Scientist: The target is the bacterial twitching motility response regulator PilH.

Target sequence: MAAIHTVLIADDSDTQLLHLKSILEAAGYQTITANSGNEAISLSQTLSPDAIMLDIVMEDGDGYKACRTIKKNPETINTPIIMVSSKSNPVDKQWARQLGATDYIVKPYENSEVLEKLQAI

Starting minibinder: SRARRELALFREVIKEAPPEHRPGLRRFADRMEALIRRSAGNPAKLAVLELLLRFAKEMYRIAKRQDPDGAKDLIPFLLQVAALQ

Colleague: All structures and outcomes here are computed predictions, with nothing measured in a lab.

Scientist: The first trial changes binder Met59 to Thr in helix 3, where methionine rests against target Tyr64. What happens?

Colleague: It is a large predicted gain and becomes the running best. Threonine still meets Tyr64, so the contacts don't explain the gain, though a shorter side chain may fit more easily.

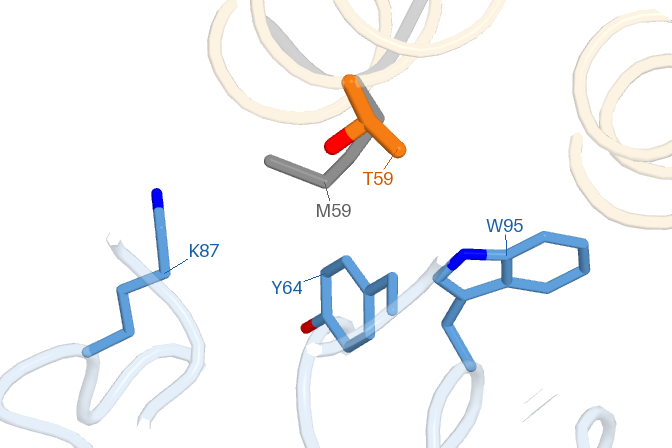
Met59 to Thr (old side chain gray, new orange), with target Tyr64, Lys87 and Trp95 in blue. The close-ups each come from a single predicted structure, whose polar contacts are dashed; the text counts only contacts that most of the models share.

Scientist: What about Ile62 to Leu, Gln66 to Met and Phe77 to Leu? Ile62 touches target Asp62, Gln66 makes backbone-involving hydrogen bonds with target Glu59, Asp62 and Lys65, and Phe77, in helix 4, covers target Val91, Gln94, Trp95 and Gln98.

Colleague: The calculation strongly disfavors them and finds no reliable binding arrangement. Losing glutamine's amide or phenylalanine's broad ring could matter, but the effects can't be separated.

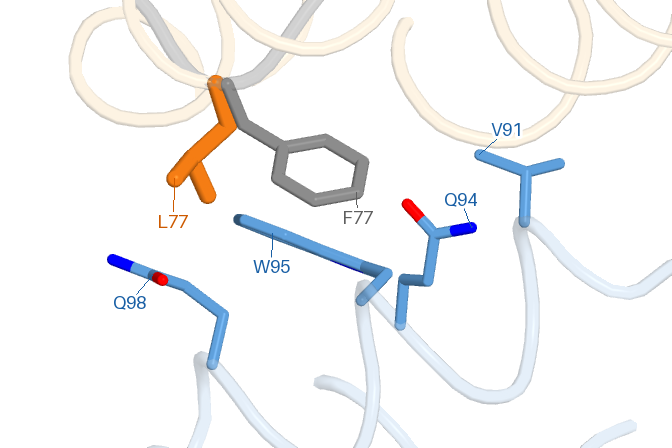
Phe77 to Leu, overlaid on the earlier pose, with target Val91, Gln94, Trp95 and Gln98.

Scientist: And Leu51 to Thr, Phe55 to His and Gly70 to Asn? Leu51's backbone hydrogen-bonds to target Asn89, Phe55 lies against target Val91, Asp92 and Trp95, and Gly70 grazes target Arg68 and Trp95.

Colleague: This is a far poorer predicted binder, with uncertain placement. Polar histidine may suit the greasy valine and tryptophan poorly, though the other substitutions could contribute.

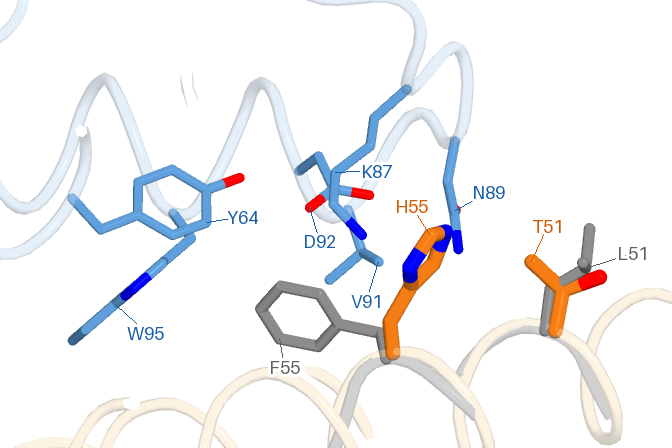
Phe55 to His and Leu51 to Thr, overlaid, with target Tyr64, Lys87, Asn89, Val91, Asp92 and Trp95.

Scientist: Next come Glu58 to Gln and Gly70 to Ser. Glu58 forms a salt bridge from helix 3 to target Lys87.

Colleague: The predicted loss is large, and no clear pose emerges. Glutamine lacks the charge for that bridge, and serine may crowd a spot where glycine fits.

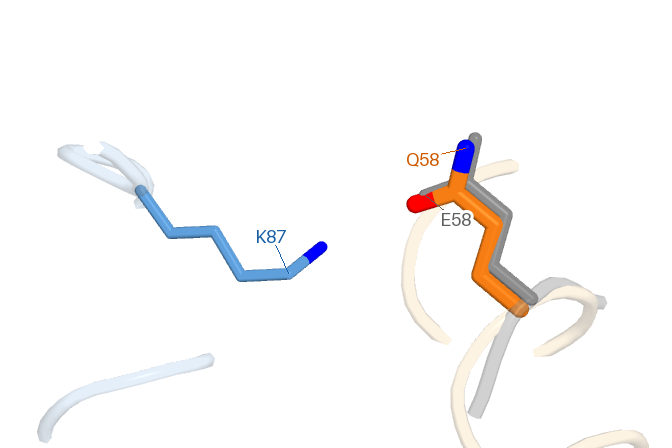
Glu58 to Gln, overlaid, with target Lys87.

Scientist: How does Asp73 to Met fare? This helix 4 aspartate pairs with target Arg68.

Colleague: It is predicted to bind far worse, without a dependable pose. This substitution stands alone, so losing the charge opposite arginine is a likely cause.

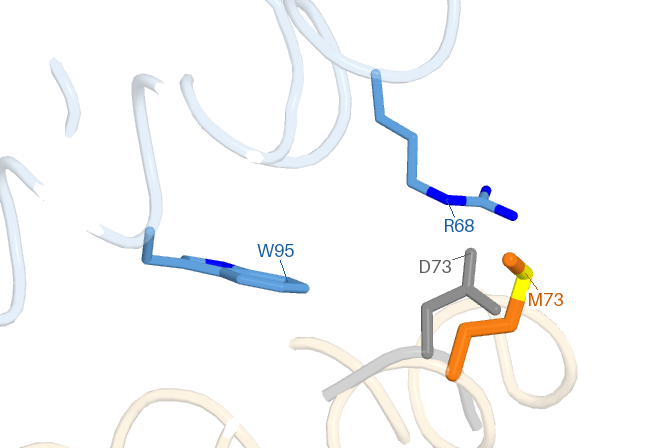
Asp73 to Met, overlaid, with target Arg68 and Trp95.

Scientist: And Asp73 to Leu, at the same salt bridge?

Colleague: That too is strongly disfavored by the calculation, with placement unresolved. Apparently neither flexible nor branched hydrophobic bulk replaces the acid here.

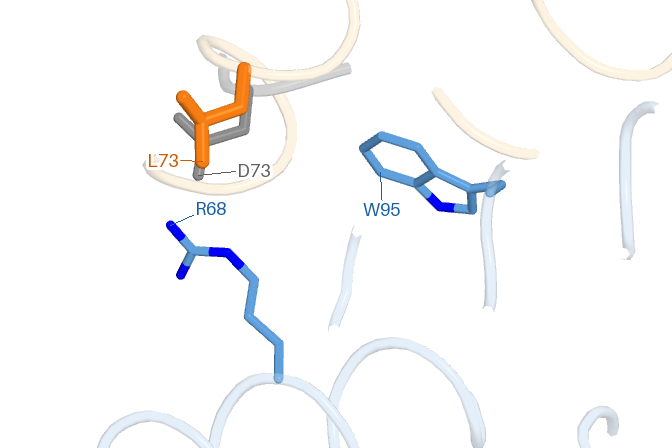
Asp73 to Leu, with target Arg68 and Trp95.

Scientist: What of Phe55 to Leu, Glu58 to Asp and Phe77 to Ser? Both rings contact target Val91 and Trp95, while Glu58 reaches target Lys87.

Colleague: A much weaker binder is expected, and its position is unclear. Shrinking both aromatics probably uncovers that hydrophobic patch, and aspartate may fall short of the lysine.

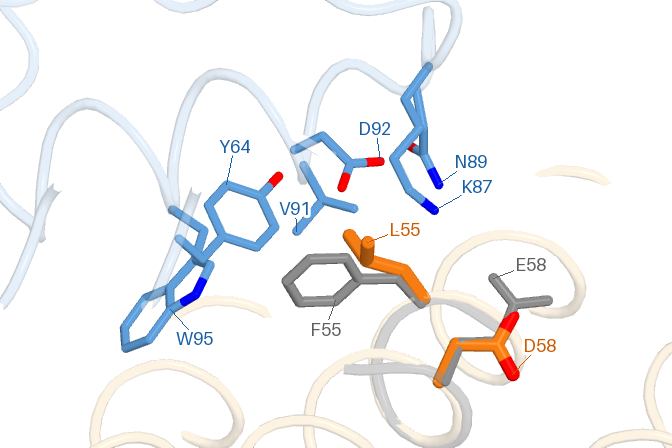
Phe55 to Leu and Glu58 to Asp, overlaid, with target Tyr64, Lys87, Asn89, Val91, Asp92 and Trp95.

Scientist: Then Gln66 to Asn with Asp73 to Glu? Gln66 bonds to the backbone of target Glu59 and Asp62, and Asp73 pairs with target Arg68.

Colleague: The pair is predicted to bind better and joins Thr59 in the running best. Asn66 gives up those bonds, rests on target Gly61 and keeps a backbone hydrogen bond with target Lys65. Glu73 preserves the salt bridge. Its longer reach may help, but neither substitution is isolated.

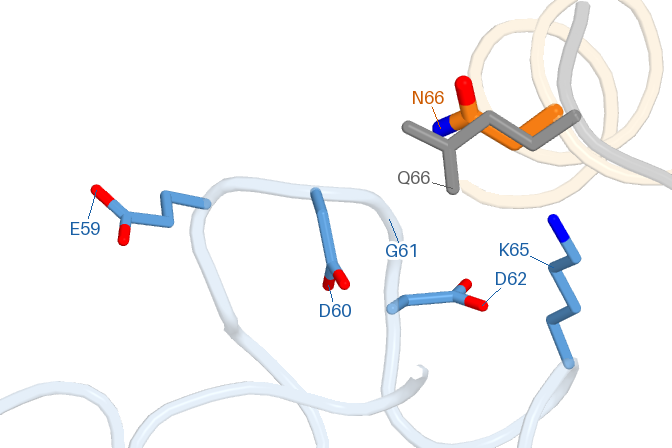
Gln66 to Asn, with target Glu59, Asp60, Gly61, Asp62 and Lys65.

Scientist: Now Phe55 to Tyr, Asp69 to Asn and Glu73 to Gly? Phe55 sits on the hydrophobic patch, Asp69 brushes target Arg68, and Glu73 bridges to that arginine.

Colleague: They bring a large predicted loss and no convincing complex. Removing acids near Arg68 is a plausible cause, though glycine may also loosen helix 4 and tyrosine's hydroxyl may fit badly.

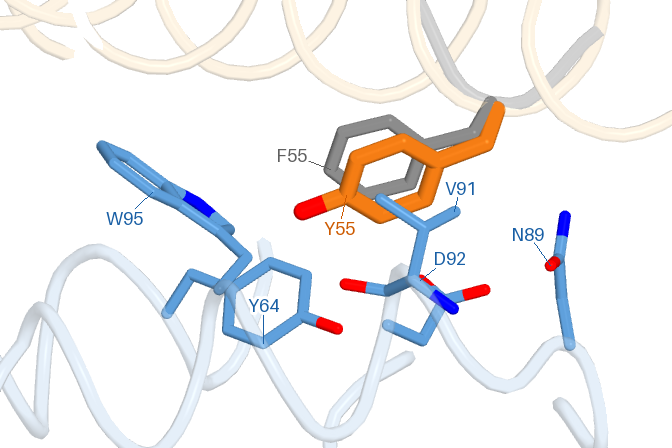
Phe55 to Tyr, overlaid, with target Tyr64, Asn89, Val91, Asp92 and Trp95.

Scientist: How about Phe55 to Trp, on that same patch, and Ile62 to Asn, where isoleucine leans on target Asp62?

Colleague: Predicted binding is about unchanged, so the running best stays. Trp55 keeps the ring's contacts and hydrogen-bonds to target Asp92, while Asn62 scarcely reaches Asp62. Binder Leu51 settles against target Asn89, and binder Val81 leaves target Val91. Gains and losses may cancel.

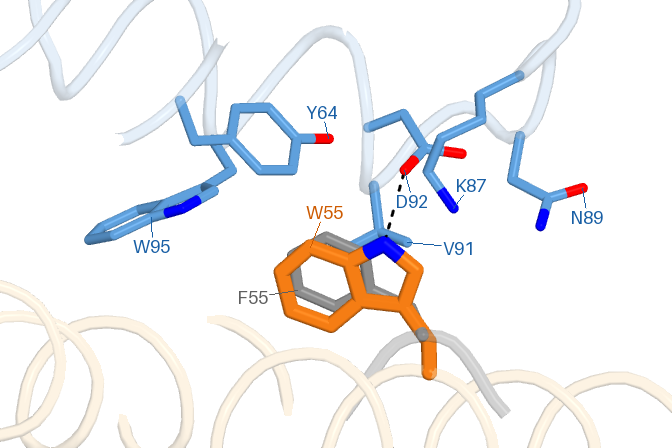
Phe55 to Trp, with target Tyr64, Lys87, Asn89, Val91, Asp92 and Trp95.

Scientist: And Leu52 to Val, Phe55 to Leu and Leu74 to Ile? Leu52 skims target Val91, Leu74 contacts target Trp95, and Phe55 touches both.

Colleague: The variant is a much poorer predicted binder and can't be placed reliably. All three positions remain hydrophobic, which suggests that size and shape matter too.

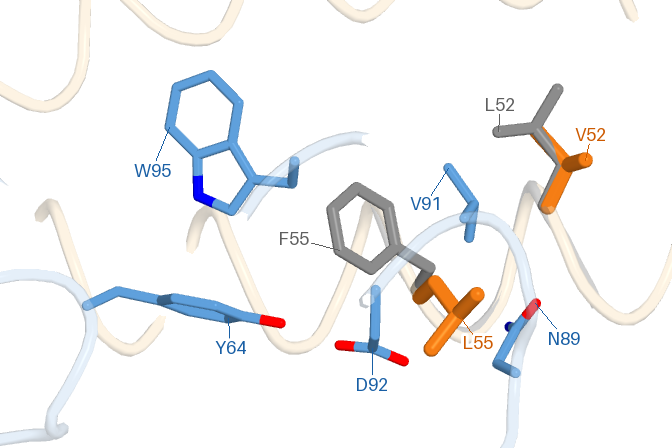
Phe55 to Leu and Leu52 to Val, overlaid, with target Tyr64, Asn89, Val91, Asp92 and Trp95.

Scientist: What about Leu51 to Ser, Asn66 to His and Glu73 to Val? Their target partners are Asn89 for Leu51, Gly61 and Lys65 for Asn66, and Arg68 for Glu73.

Colleague: This is predicted to bind worse. Ser51 adds hydrogen bonding to Asn89 and His66 keeps asparagine's contacts, but Val73 trades the salt bridge for contact with target Trp95. The missing charge is again a likely cause, although a pose survives without it here.

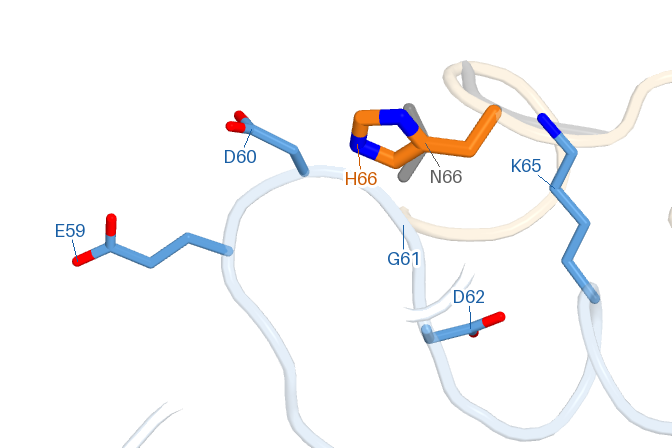
Asn66 to His, with target Glu59, Asp60, Gly61, Asp62 and Lys65.

Scientist: Next are Leu51 to Gly and Ile75 to Val. Leu51 bonds to target Asn89 through its backbone, and Ile75 has no consistent target partner.

Colleague: The calculation sees little difference, and neither is kept. Gly51 retains the bond, which needs no side chain, and binder Leu52 now rests on target Val91.

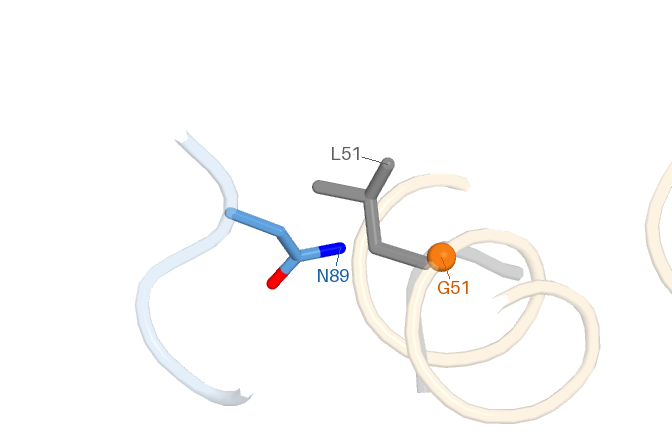
Leu51 to Gly, with target Asn89.

Scientist: And Leu51 to Gly, Phe55 to Trp and Asn66 to Gln together? The old residues meet the target at Asn89, the hydrophobic patch, and Gly61 and Lys65, respectively.

Colleague: The calculation favors this combination, making it the running best. Trp55 adds a hydrogen bond to target Asp92. Gln66 hydrogen-bonds to target Asp62 and Gly61's backbone, and lies along Lys65 while keeping the backbone bond there. Gly51 only grazes Asn89, and binder Ile62 eases off Asp62. The new polar contacts may help jointly, since Gly51 and Trp55 each also appear in neutral trials.

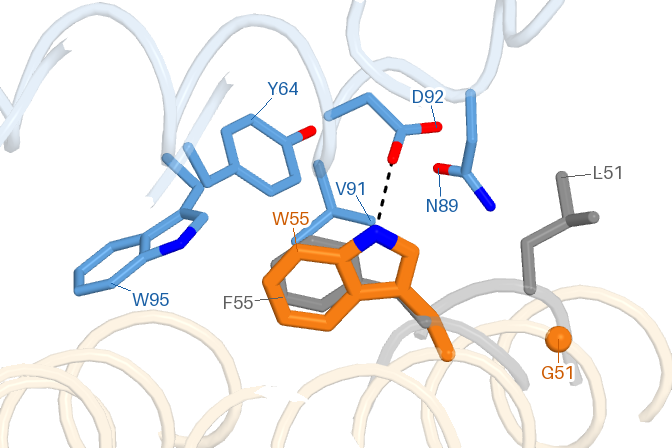
Phe55 to Trp and Leu51 to Gly, with target Tyr64, Asn89, Val91, Asp92 and Trp95.

Scientist: What does Asp69 to Ala do? The aspartate lightly touches target Arg68.

Colleague: Predicted binding holds level, and Asp69 stays. Alanine makes similarly slight contact, so this charge seems dispensable.

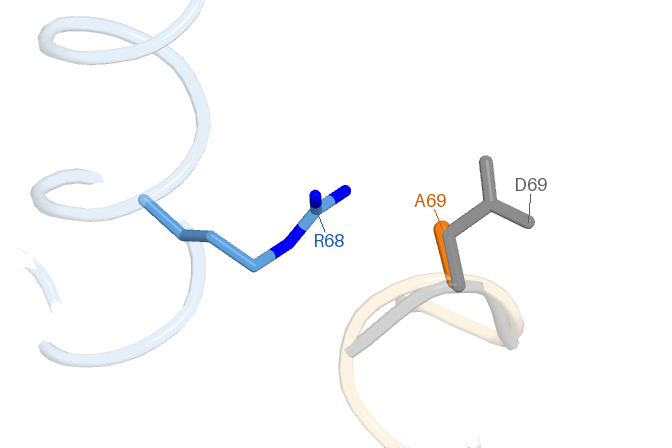
Asp69 to Ala, with target Arg68.

Scientist: Then Ala17 to Gly, Trp55 to Phe and Ile62 to Thr? Loop residue Ala17 has no lasting target contact, Trp55 bonds to target Asp92, and Ile62 skims target Asp62.

Colleague: The prediction is about the same, so none carries forward. Phe55 loses the hydrogen bond, and binder Gln66 loses some contact with target Asp62 and Lys65. Perhaps in compensation, binder Leu52, Glu58, Thr59 and Thr62 engage target Val91, Lys87, Tyr64 and Asp62, respectively.

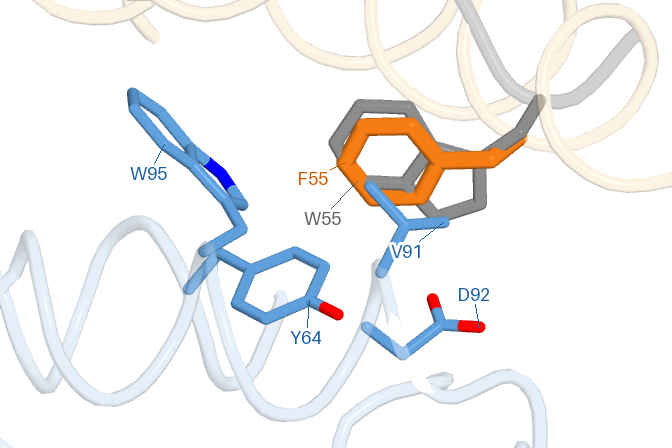
Trp55 to Phe, with target Tyr64, Val91, Asp92 and Trp95.

Scientist: What of Leu52 to Tyr, Asp67 to Ser and Asp69 to Arg? Loop residue Asp67 touches target Lys65 and salt-bridges to target Arg68. Leu52 brushes target Val91, and Asp69 brushes Arg68.

Colleague: It is expected to be a far weaker binder, with no settled pose. Removing an acid and adding a positive charge near Arg68 may turn attraction into repulsion, and tyrosine may crowd Val91.

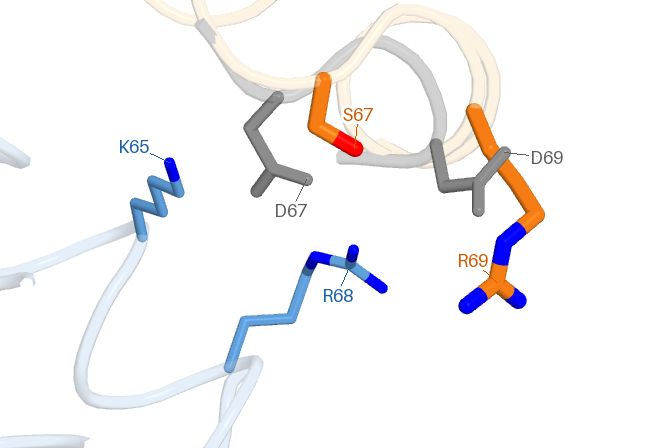
Asp67 to Ser and Asp69 to Arg, overlaid, with target Lys65 and Arg68.

Scientist: Which design is best overall?

Colleague: The one carrying Leu51 to Gly, Phe55 to Trp, Met59 to Thr and Asp73 to Glu, with Gln66 as at the start. It is predicted to bind far better than the starting design, through a confidently modelled interface.

Its sequence: SRARRELALFREVIKEAPPEHRPGLRRFADRMEALIRRSAGNPAKLAVLEGLLRWAKETYRIAKRQDPDGAKELIPFLLQVAALQ

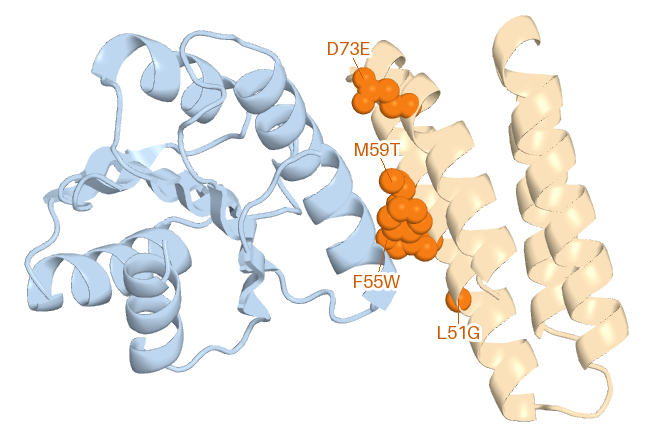
The final complex, with target pale blue, binder pale orange and side chains differing from the start as orange spheres.

Scientist: So what does PilH want from a binder?

Colleague: The predictions favor hydrophobic cover over target Val91 and Trp95, supplied by binder Trp or Phe at 55, Leu74 and Phe77. They favor acids at binder 67 and 73 facing target Arg68, with Glu73 also reaching target Lys72 in the best design. Threonine is preferred to methionine at binder 59, near target Tyr64, and an amide at 66 suits the target loop around Gly61 and Asp62. Binder positions 51, 62 and 69 tolerate some change.

The calculation disfavors an uncharged residue at 73. On evidence from combined substitutions only, it also argues against shrinking either aromatic below phenylalanine's size or removing the acid at 58 or 67.